The site on this *Chryseobacterium* transposase, whose sequence may represent a single domain, poses a mixed chemical problem. A binder must satisfy the backbone hydrogen-bonding groups along the edge of a sheet, cover the nonpolar side chains on either side of it, and accommodate charged residues around the rim. All structures and outcomes described here are computed, and none comes from an assay.

Target sequence: MVNNTERFECGYVYHIYSHAVGKDLIFREDENYQYFLNKLLKYIIPVADIYAYCLLPNHFHLLLRFKDVNENEHKYLMKPFSNLLNAYAKAYNKRYNRKGALFLDFLKRKKLIMKSI

Starting design, a 79-residue minibinder: DEAERKEAIKTIIEMFEEGRKELKELGKDYSVRGGLVFDDDDDFSEEEEEVLEQNPDAEETEMEEHGKYVIIDFRLKAN

A model of the two together, with the target as the first chain:
Amino acid sequence: MVNNTERFECGYVYHIYSHAVGKDLIFREDENYQYFLNKLLKYIIPVADIYAYCLLPNHFHLLLRFKDVNENEHKYLMKPFSNLLNAYAKAYNKRYNRKGALFLDFLKRKKLIMKSI
Amino acid sequence: DEAERKEAIKTIIEMFEEGRKELKELGKDYSVRGGLVFDDDDDFSEEEEEVLEQNPDAEETEMEEHGKYVIIDFRLKAN
């Protein structure tokens, strides 16, 4: 079984994903997708090269490679994602008069094994 | 670099296909947003060109707020 809570390390490619709590949606209308993408670029691009994204109504997937930053500890690389998800959930809850957590507790992630030349 | 990017693109294609399957279960009133993000000077691989050919409604956007990035954004439909 592949571990879905691997530590973040600079220079590696990760498949990152998260799911809404319960049966909630995180994307209900086009404005939600645009807001999420704007926050994604704001918070994540400083620490990662984003290769692709897939945004579904009740979860999302990201594919990215962390840049070679001075601080490469897991908590430093994770913090921008916490900022992203907190900012999105706060705006989402305000927009729809919703309370409580929007995303499940932990961001799931897997380090991709890259082929040699 | 390029080999790393090609393997990542295969993963992206798998992500899109999984999204399409999940979308069929949710119904036609929902969509999936997919996207490829490039540096300004990157070239498309053969695999990336295939994805673009299969998604003719893709839109190209430049984002300058955090550097120059080209985003090819498209909707995945159930069909």
């Amino acid at each position: 079984m592949v571990n879905n809570t691997e530590r973040f390390e600079c220079g590696y490619v990760y498949h990152i994903y998260s799911h809404a709590v319960g049966k909630d949606l995180i994307f209900r209308e086009d404005e939600n997708y645009q807001y999420f993408l704007n926050k994604l670029l704001k918070y994540i691009i400083p620490v990662a090269d984003i290769y692709a994204y897939c945004l579904l109504p009740n979860h999302f997937h990201l594919l990215l490679r962390f840049k070679d930053v001075n601080e490469n500890e897991h908590k430093y690389l994770m913090k921008p994602f916490s900022n992203l998800l907190n900012a999105y959930a706060k705006a989402y809850n305000k927009r729809y008069n919703r309370k409580g957590a929007l995303f499940l507790d932990f961001l799931k992630r897997k380090k991709l094994i890259m082929k040699s030349i | 670099d390029e080999a790393e990017r090609k393997e990542a693109i295969k993963t992206i294609i798998e992500m899109f296909e999984e999204g399409r399957k999940e979308l069929k279960e949710l119904g036609k009133d929902y969509s999936v947003r997919g996207g490829l993000v490039f540096d300004d000077d990157d070239d498309f691989s053969e695999e990336e060109e295939e994805v673009l050919e299969q998604n003719p409604d893709a839109e190209e956007t430049e984002m300058e707020e955090h550097g120059k990035y080209v985003i090819i954004d498209f909707r995945l439909k159930a069909n």

In the starting model, the binder's first strand pairs with the target's backbone at Tyr51, Tyr53 and Leu55. Its first helix lies across the target's sheet, while its second and third strands meet the target's helical Leu41 and Ile45. Each trial applies one or more swaps to the incumbent, the best design so far, and is compared with it.

In the first trial, Y30Q, in the loop before the binder's first strand, is predicted to strongly disfavor binding. The binder's Tyr30 rests on the target's Leu25 and Pro57, nonpolar partners suited to an aromatic ring. The glutamine variant cannot be placed reliably on the target, so it is uncertain whether losing those contacts is the cause. The starting design remains the incumbent.

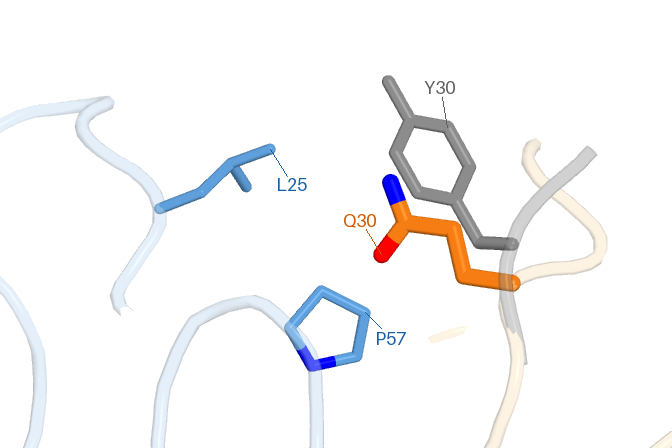
Y30Q beside the target's Leu25 and Pro57, with the old side chain in gray, the new one in orange and target residues in blue. These views use one predicted model apiece and draw its polar contacts as dashes; the description keeps to bonds found in a majority of the models.

The modelled interaction between the target and the E22S/R33F variant suffers badly. In the incumbent, helical Glu22 lies against the target's Leu56, while Arg33 in the first strand covers the target's Tyr33 and Leu55 and pairs with the latter's backbone. The swaps shorten one side chain and replace a flexible cation with a rigid ring. No dependable pose emerges, neither swap can be blamed alone, and both are dropped.

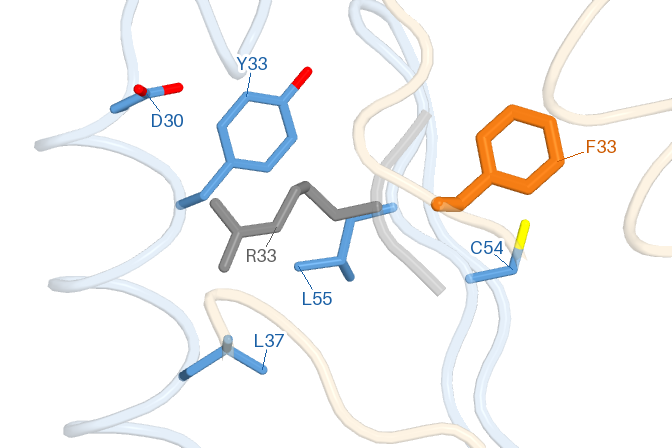
R33F, with the variant laid onto the earlier design's pose, near the target's Tyr33, Leu37 and Leu55.

E22Y is expected to leave binding essentially as is. The tyrosine keeps glutamate's contact with the target's Leu56, extends to Pro57 and Asn58, and hydrogen-bonds to Asn58. These additions bring no evident advantage, and Glu22 stays.

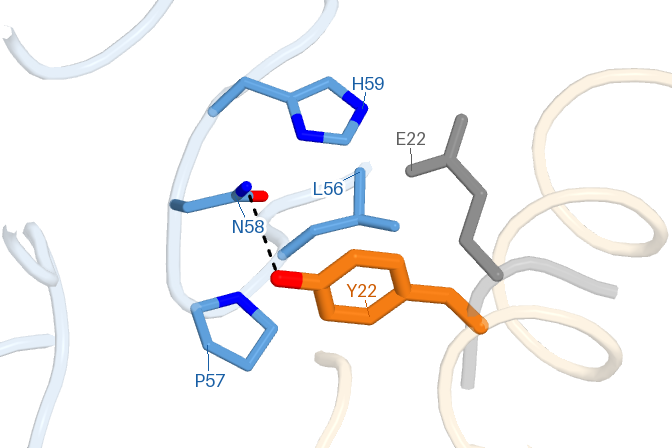
E22Y beside the target's Leu56, Pro57, Asn58 and His59.

Swapping in V32L, in the first strand, makes the design a stronger predicted binder. Valine reaches only the target's Leu56, whereas the longer leucine also meets Cys54, plausibly filling this nonpolar patch more completely. The binder's Met15 gains the target's Ala52 and Tyr53, although contacts made by the binder's Ala8, Met63 and His66 lapse. This variant becomes the incumbent.

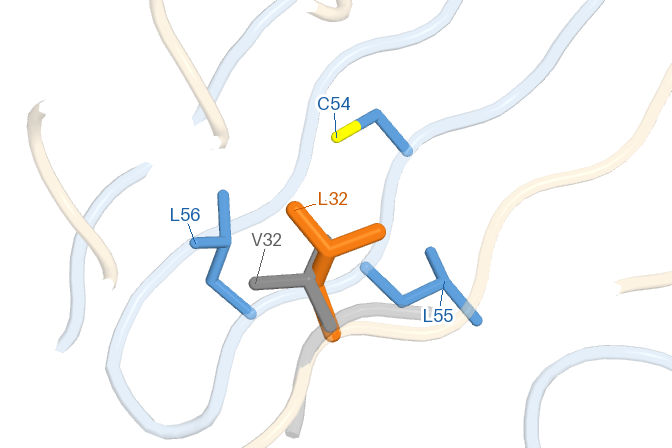
V32L with the target's Cys54, Leu55 and Leu56.

R33M, in the same strand, disfavors binding in the model. Methionine preserves the packing on the target's Tyr33 and the backbone pairing with Leu55, but it cannot reproduce the hydrogen bond that arginine makes to the target's Gln34 in this incumbent. The position appears to benefit from a polar tip on a long aliphatic stem, and Arg33 is retained.

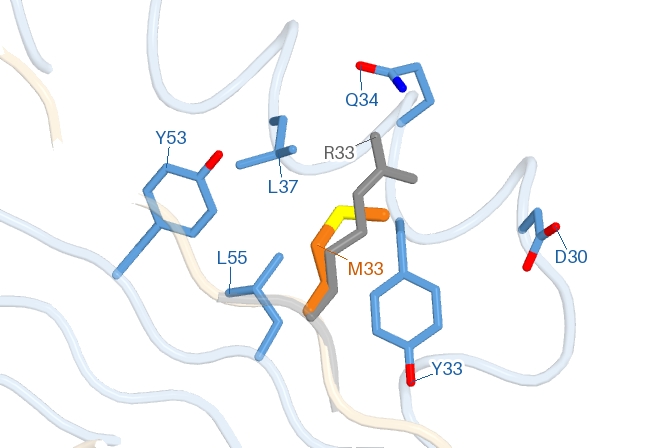
R33M among the target's Tyr33, Gln34, Leu55 and their neighbors.

The predicted interaction between the target and the F16Y/S31T variant is largely unaffected. In the helix, tyrosine keeps phenylalanine's contacts with the target's Tyr53 and Cys54 and adds a hydrogen bond to the Tyr53 backbone. At the start of the first strand, threonine loses the backbone hydrogen bond that Ser31 makes to the target's Tyr33. The changes may offset each other or may both matter little, and neither is kept.

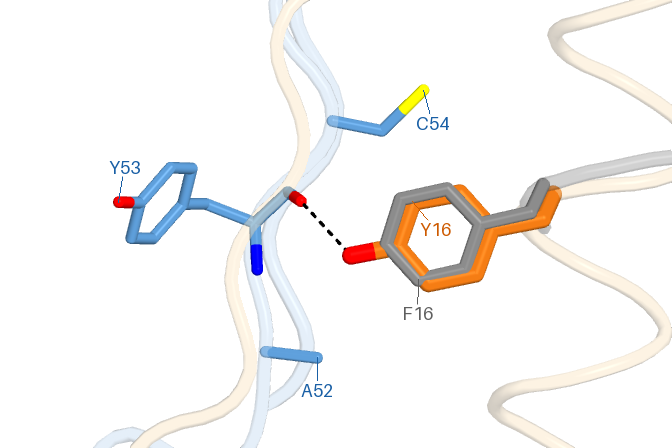
F16Y next to the target's Ala52, Tyr53 and Cys54.

The pair A8L and D39K is expected to improve binding. Helical Ala8 only grazes the target's Leu63 and Met114, whereas leucine settles against Tyr51 and Leu63. In the first strand, Asp39 has no stable partner, while lysine forms a salt bridge with the target's Asp49. Better nonpolar filling and a complementary charge are both plausible contributors, but the trial does not separate them. Both enter the incumbent.

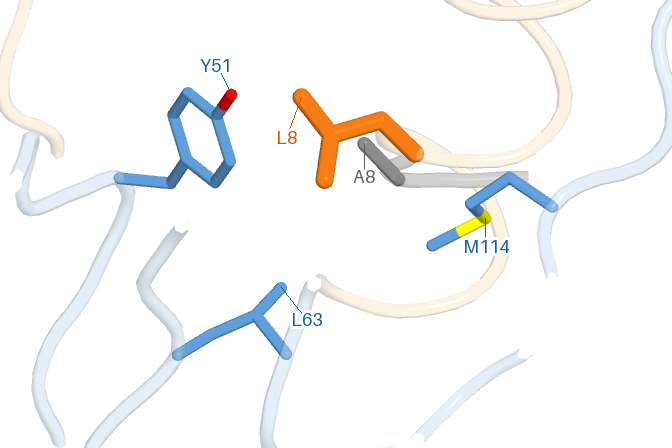
A8L with the target's Tyr51, Leu63 and Met114.

Swapping Y30Q into this incumbent leaves an about equally good predicted binder. The binder's Tyr30 now lies only on the target's Pro57, which glutamine merely brushes. The contrast with the first trial suggests that the ring matters less once other parts of the interface have improved. Tyr30 nevertheless stays.

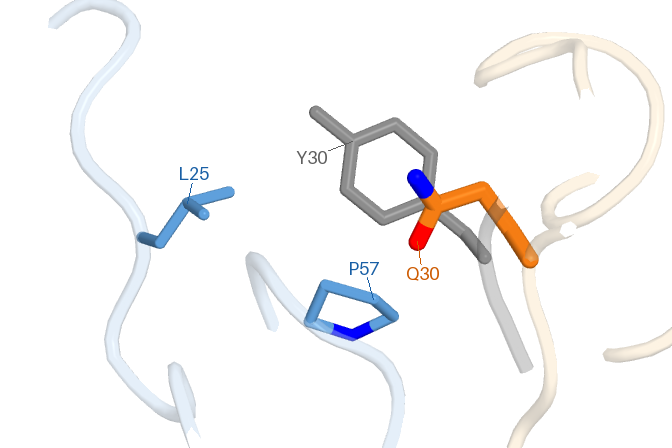
Y30Q near the target's Leu25 and Pro57.

L23F, in the binder's first helix, is computed to strongly disfavor binding. Leu23 sits against the target's Leu56, but phenylalanine makes only glancing contact with Leu56 and Pro57, and the binder's Phe16 loses the target's Tyr53. The larger, flat ring probably fits this space poorly despite being nonpolar. The swap is discarded.

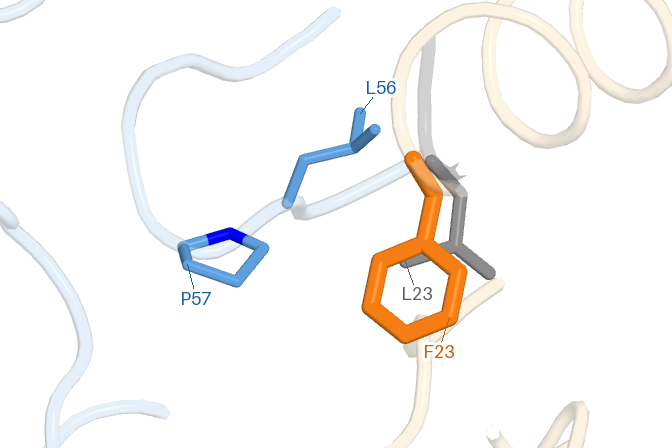
L23F beside the target's Leu56 and Pro57.

The modelled interaction with the M15H variant suffers. From the helix, the binder's Met15 spans the target's Ala52, Tyr53 and His61, whereas histidine retains only His61. The binder's Val37 also loses its packing on the target's Tyr51. A flexible, nonpolar chain seems to follow this sheet surface better than a polar ring, so Met15 remains.

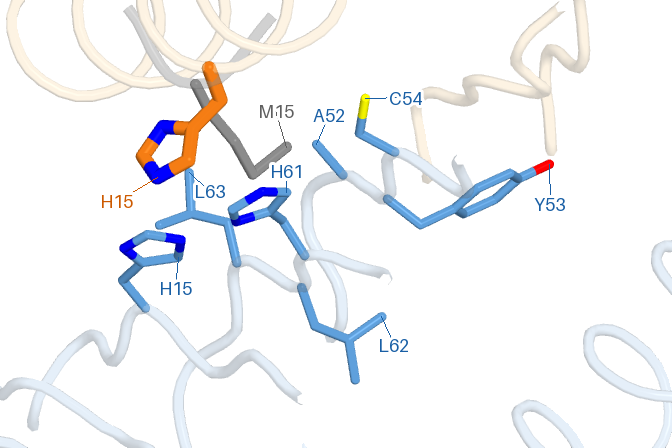
M15H over the target's Ala52, Tyr53, His61 and surrounding residues.

G19A together with L32F is expected to weaken binding. Alanine in the helix makes firmer contact with the target's Cys54 and Leu56 than glycine does, and phenylalanine in the strand meets the same residues, as leucine did. However, the binder's Phe16 loses the target's Tyr53, and its Arg33 loses the hydrogen bond to Gln34. Enlarging both side chains may crowd one patch, though their separate effects are unknown. Neither is carried forward.

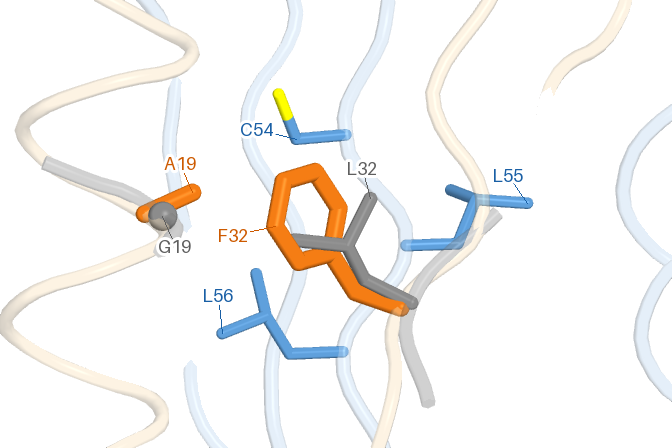
L32F and G19A around the target's Cys54, Leu55 and Leu56.

Swapping in L23V yields a weaker predicted binder. Valine still touches the target's Leu56, but the binder's Phe16 again loses the target's Tyr53. The direct contacts do little to explain the decline, although a shorter, beta-branched residue may support the helix less well. Leu23 is kept.

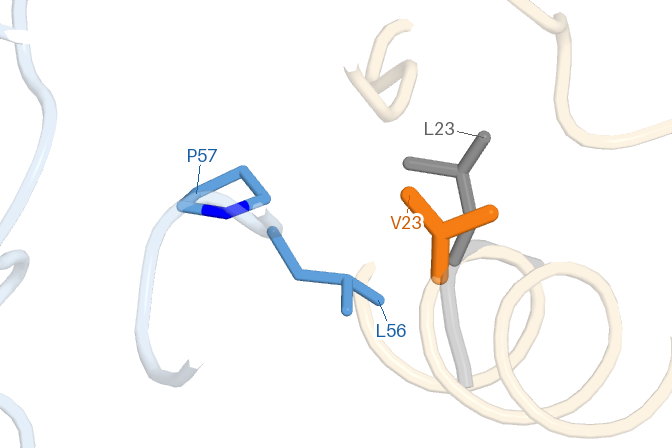
L23V with the target's Leu56 and Pro57.

L36Y with K39G, both in the first strand, is predicted to disfavor binding. Tyrosine packs against the target's Ala52, which leucine scarcely reaches, but glycine gives up the salt bridge to Asp49. The binder's Ile12 and Phe16 also lose the target's Leu63 and Tyr53, respectively. The missing charge, a more flexible strand or the bulky ring could each be responsible, and the incumbent stands.

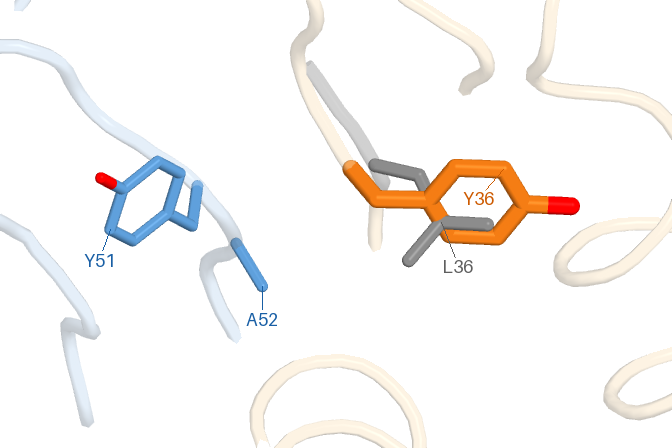
L36Y near the target's Tyr51 and Ala52.

The computed interaction between the target and the V37I variant benefits. In the first strand, isoleucine keeps valine's backbone pairing with the target's Tyr51 and its packing on Ile50 and Tyr53, though not its packing on Tyr51. The binder's Arg33 gains contact with the target's Leu37. The contacts offer no clear explanation, but isoleucine may fill the space better while retaining the beta-branching that suits a strand. It joins the incumbent.

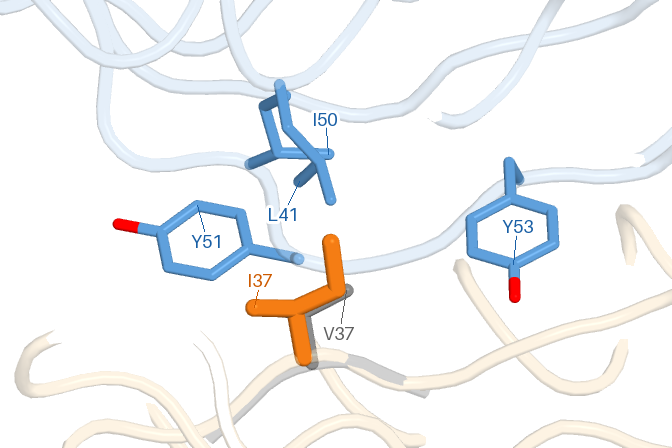
V37I among the target's Leu41, Ile50, Tyr51 and Tyr53.

The helical swaps F16L and E18Y are expected to weaken binding. Leucine hardly reaches the target's Tyr53 and Cys54, both covered by phenylalanine, and the new tyrosine finds no lasting partner where glutamate skims the target's His61. Losing the ring at position 16 is the likelier cause, given that tyrosine preserved those contacts earlier, but it is not tested alone. Both swaps are dropped.

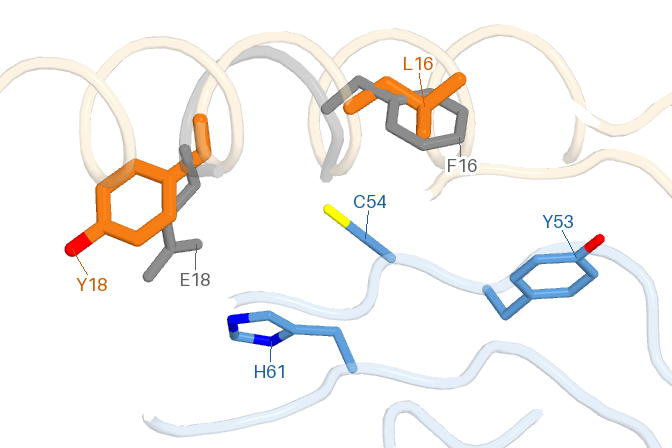
F16L and E18Y with the target's Tyr53, Cys54 and His61.

Swapping in Y30Q and E62T leaves predicted binding about the same. Glutamine again loosens the contact with the target's Pro57, and position 62, in the binder's second strand, makes no consistent target contact as either residue. The backbone hydrogen bond from the binder's Ser31 to the target's Tyr33 disappears without evident cost. The incumbent is unchanged.

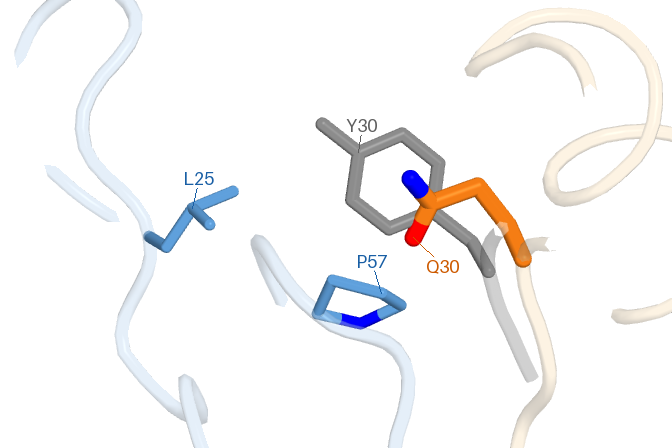
Y30Q alongside the target's Leu25 and Pro57.

S31P, at the start of the first strand, strongly disfavors binding in the model. Proline loses serine's backbone hydrogen bond to the target's Tyr33, and the binder's Arg33 loses the target's Gln34 and Leu37. Since other variants shed the Ser31 bond with little effect, proline's constrained backbone more likely disturbs the entry into the strand. Ser31 stays.

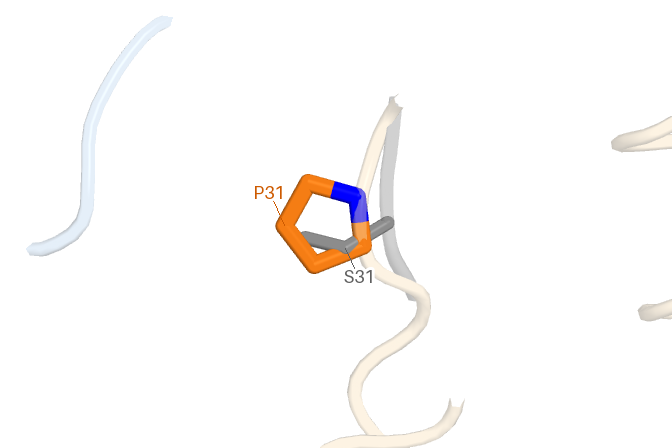
S31P, with no target residue close enough to be drawn.

The predicted interaction with the L23H variant suffers severely. Histidine retains little of leucine's contact with the target's Leu56, and the binder's Arg33 again parts from the target's Gln34 and Leu37. With a nonpolar ring, a polar ring and a shorter branched chain all faring worse, this helical position appears to need leucine's shape as well as its hydrophobicity. The swap is rejected.

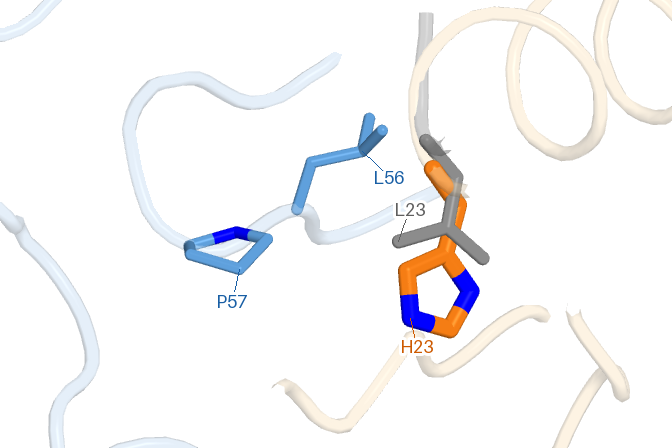
L23H next to the target's Leu56 and Pro57.

I37V combined with H66Y is expected to leave binding roughly as is. Valine matches isoleucine's contacts with the target's Ile50, Tyr51 and Tyr53. In the second strand, tyrosine keeps histidine's contact with the target's Leu41 and adds Ile45. That extra coverage may compensate for giving up isoleucine, but H66Y is not tested alone. Neither swap is adopted.

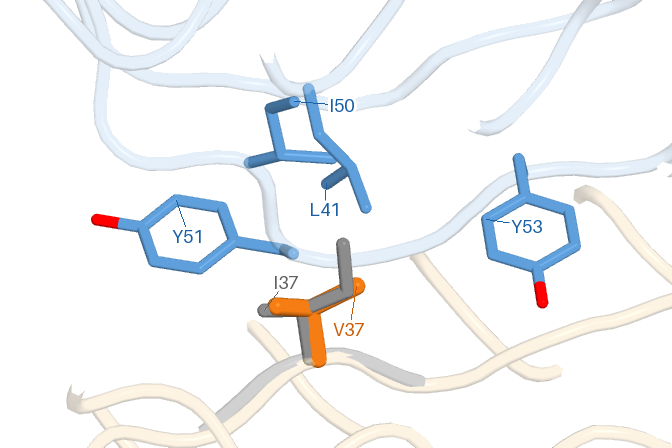
I37V within reach of the target's Leu41, Ile50, Tyr51 and Tyr53.

The best design overall carries A8L, V32L, V37I and D39K. It is predicted to bind far better than the starting design, and its interface is modelled with confidence.

Final design: DEAERKELIKTIIEMFEEGRKELKELGKDYSLRGGLIFKDDDDFSEEEEEVLEQNPDAEETEMEEHGKYVIIDFRLKAN

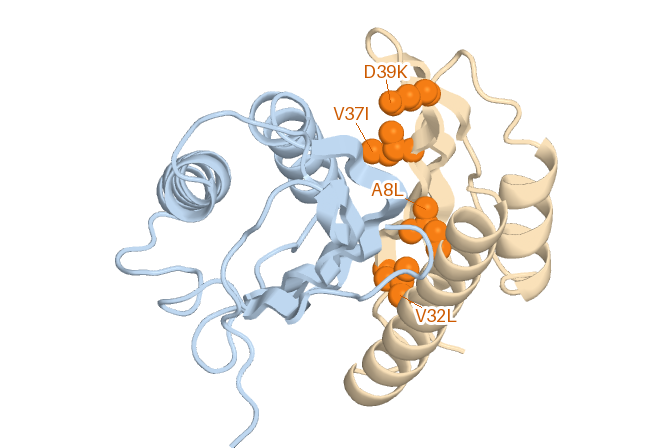
The final complex, with the target in pale blue, the binder in pale orange and side chains that differ from the start as orange spheres.

For this target, the predictions favor a binder strand that pairs with the backbone of Tyr51, Tyr53 and Leu55. Along that strand, they favor leucine at position 32 against the target's Cys54 and Leu56, and isoleucine at 37 against its Ile50 and Tyr53. Arginine at 33 supplies both packing on the target's Tyr33 and a hydrogen bond to Gln34. Lysine at 39, opposite the target's Asp49, is favored jointly with leucine at 8, which covers the target's Tyr51 and Leu63.

Elsewhere on the binder's helix, the models prefer methionine at 15 across the target's sheet, probably an aromatic ring at 16 over the target's Tyr53 and Cys54, and leucine at 23 against its Leu56. Binder position 22 accepts tyrosine, and position 30 accepts glutamine in the improved designs. The predictions argue against proline at 31, rings or valine at 23, histidine at 15, methionine at 33, and enlarging 19 and 32 together. They favor well-fitted side chains over simply adding contacts.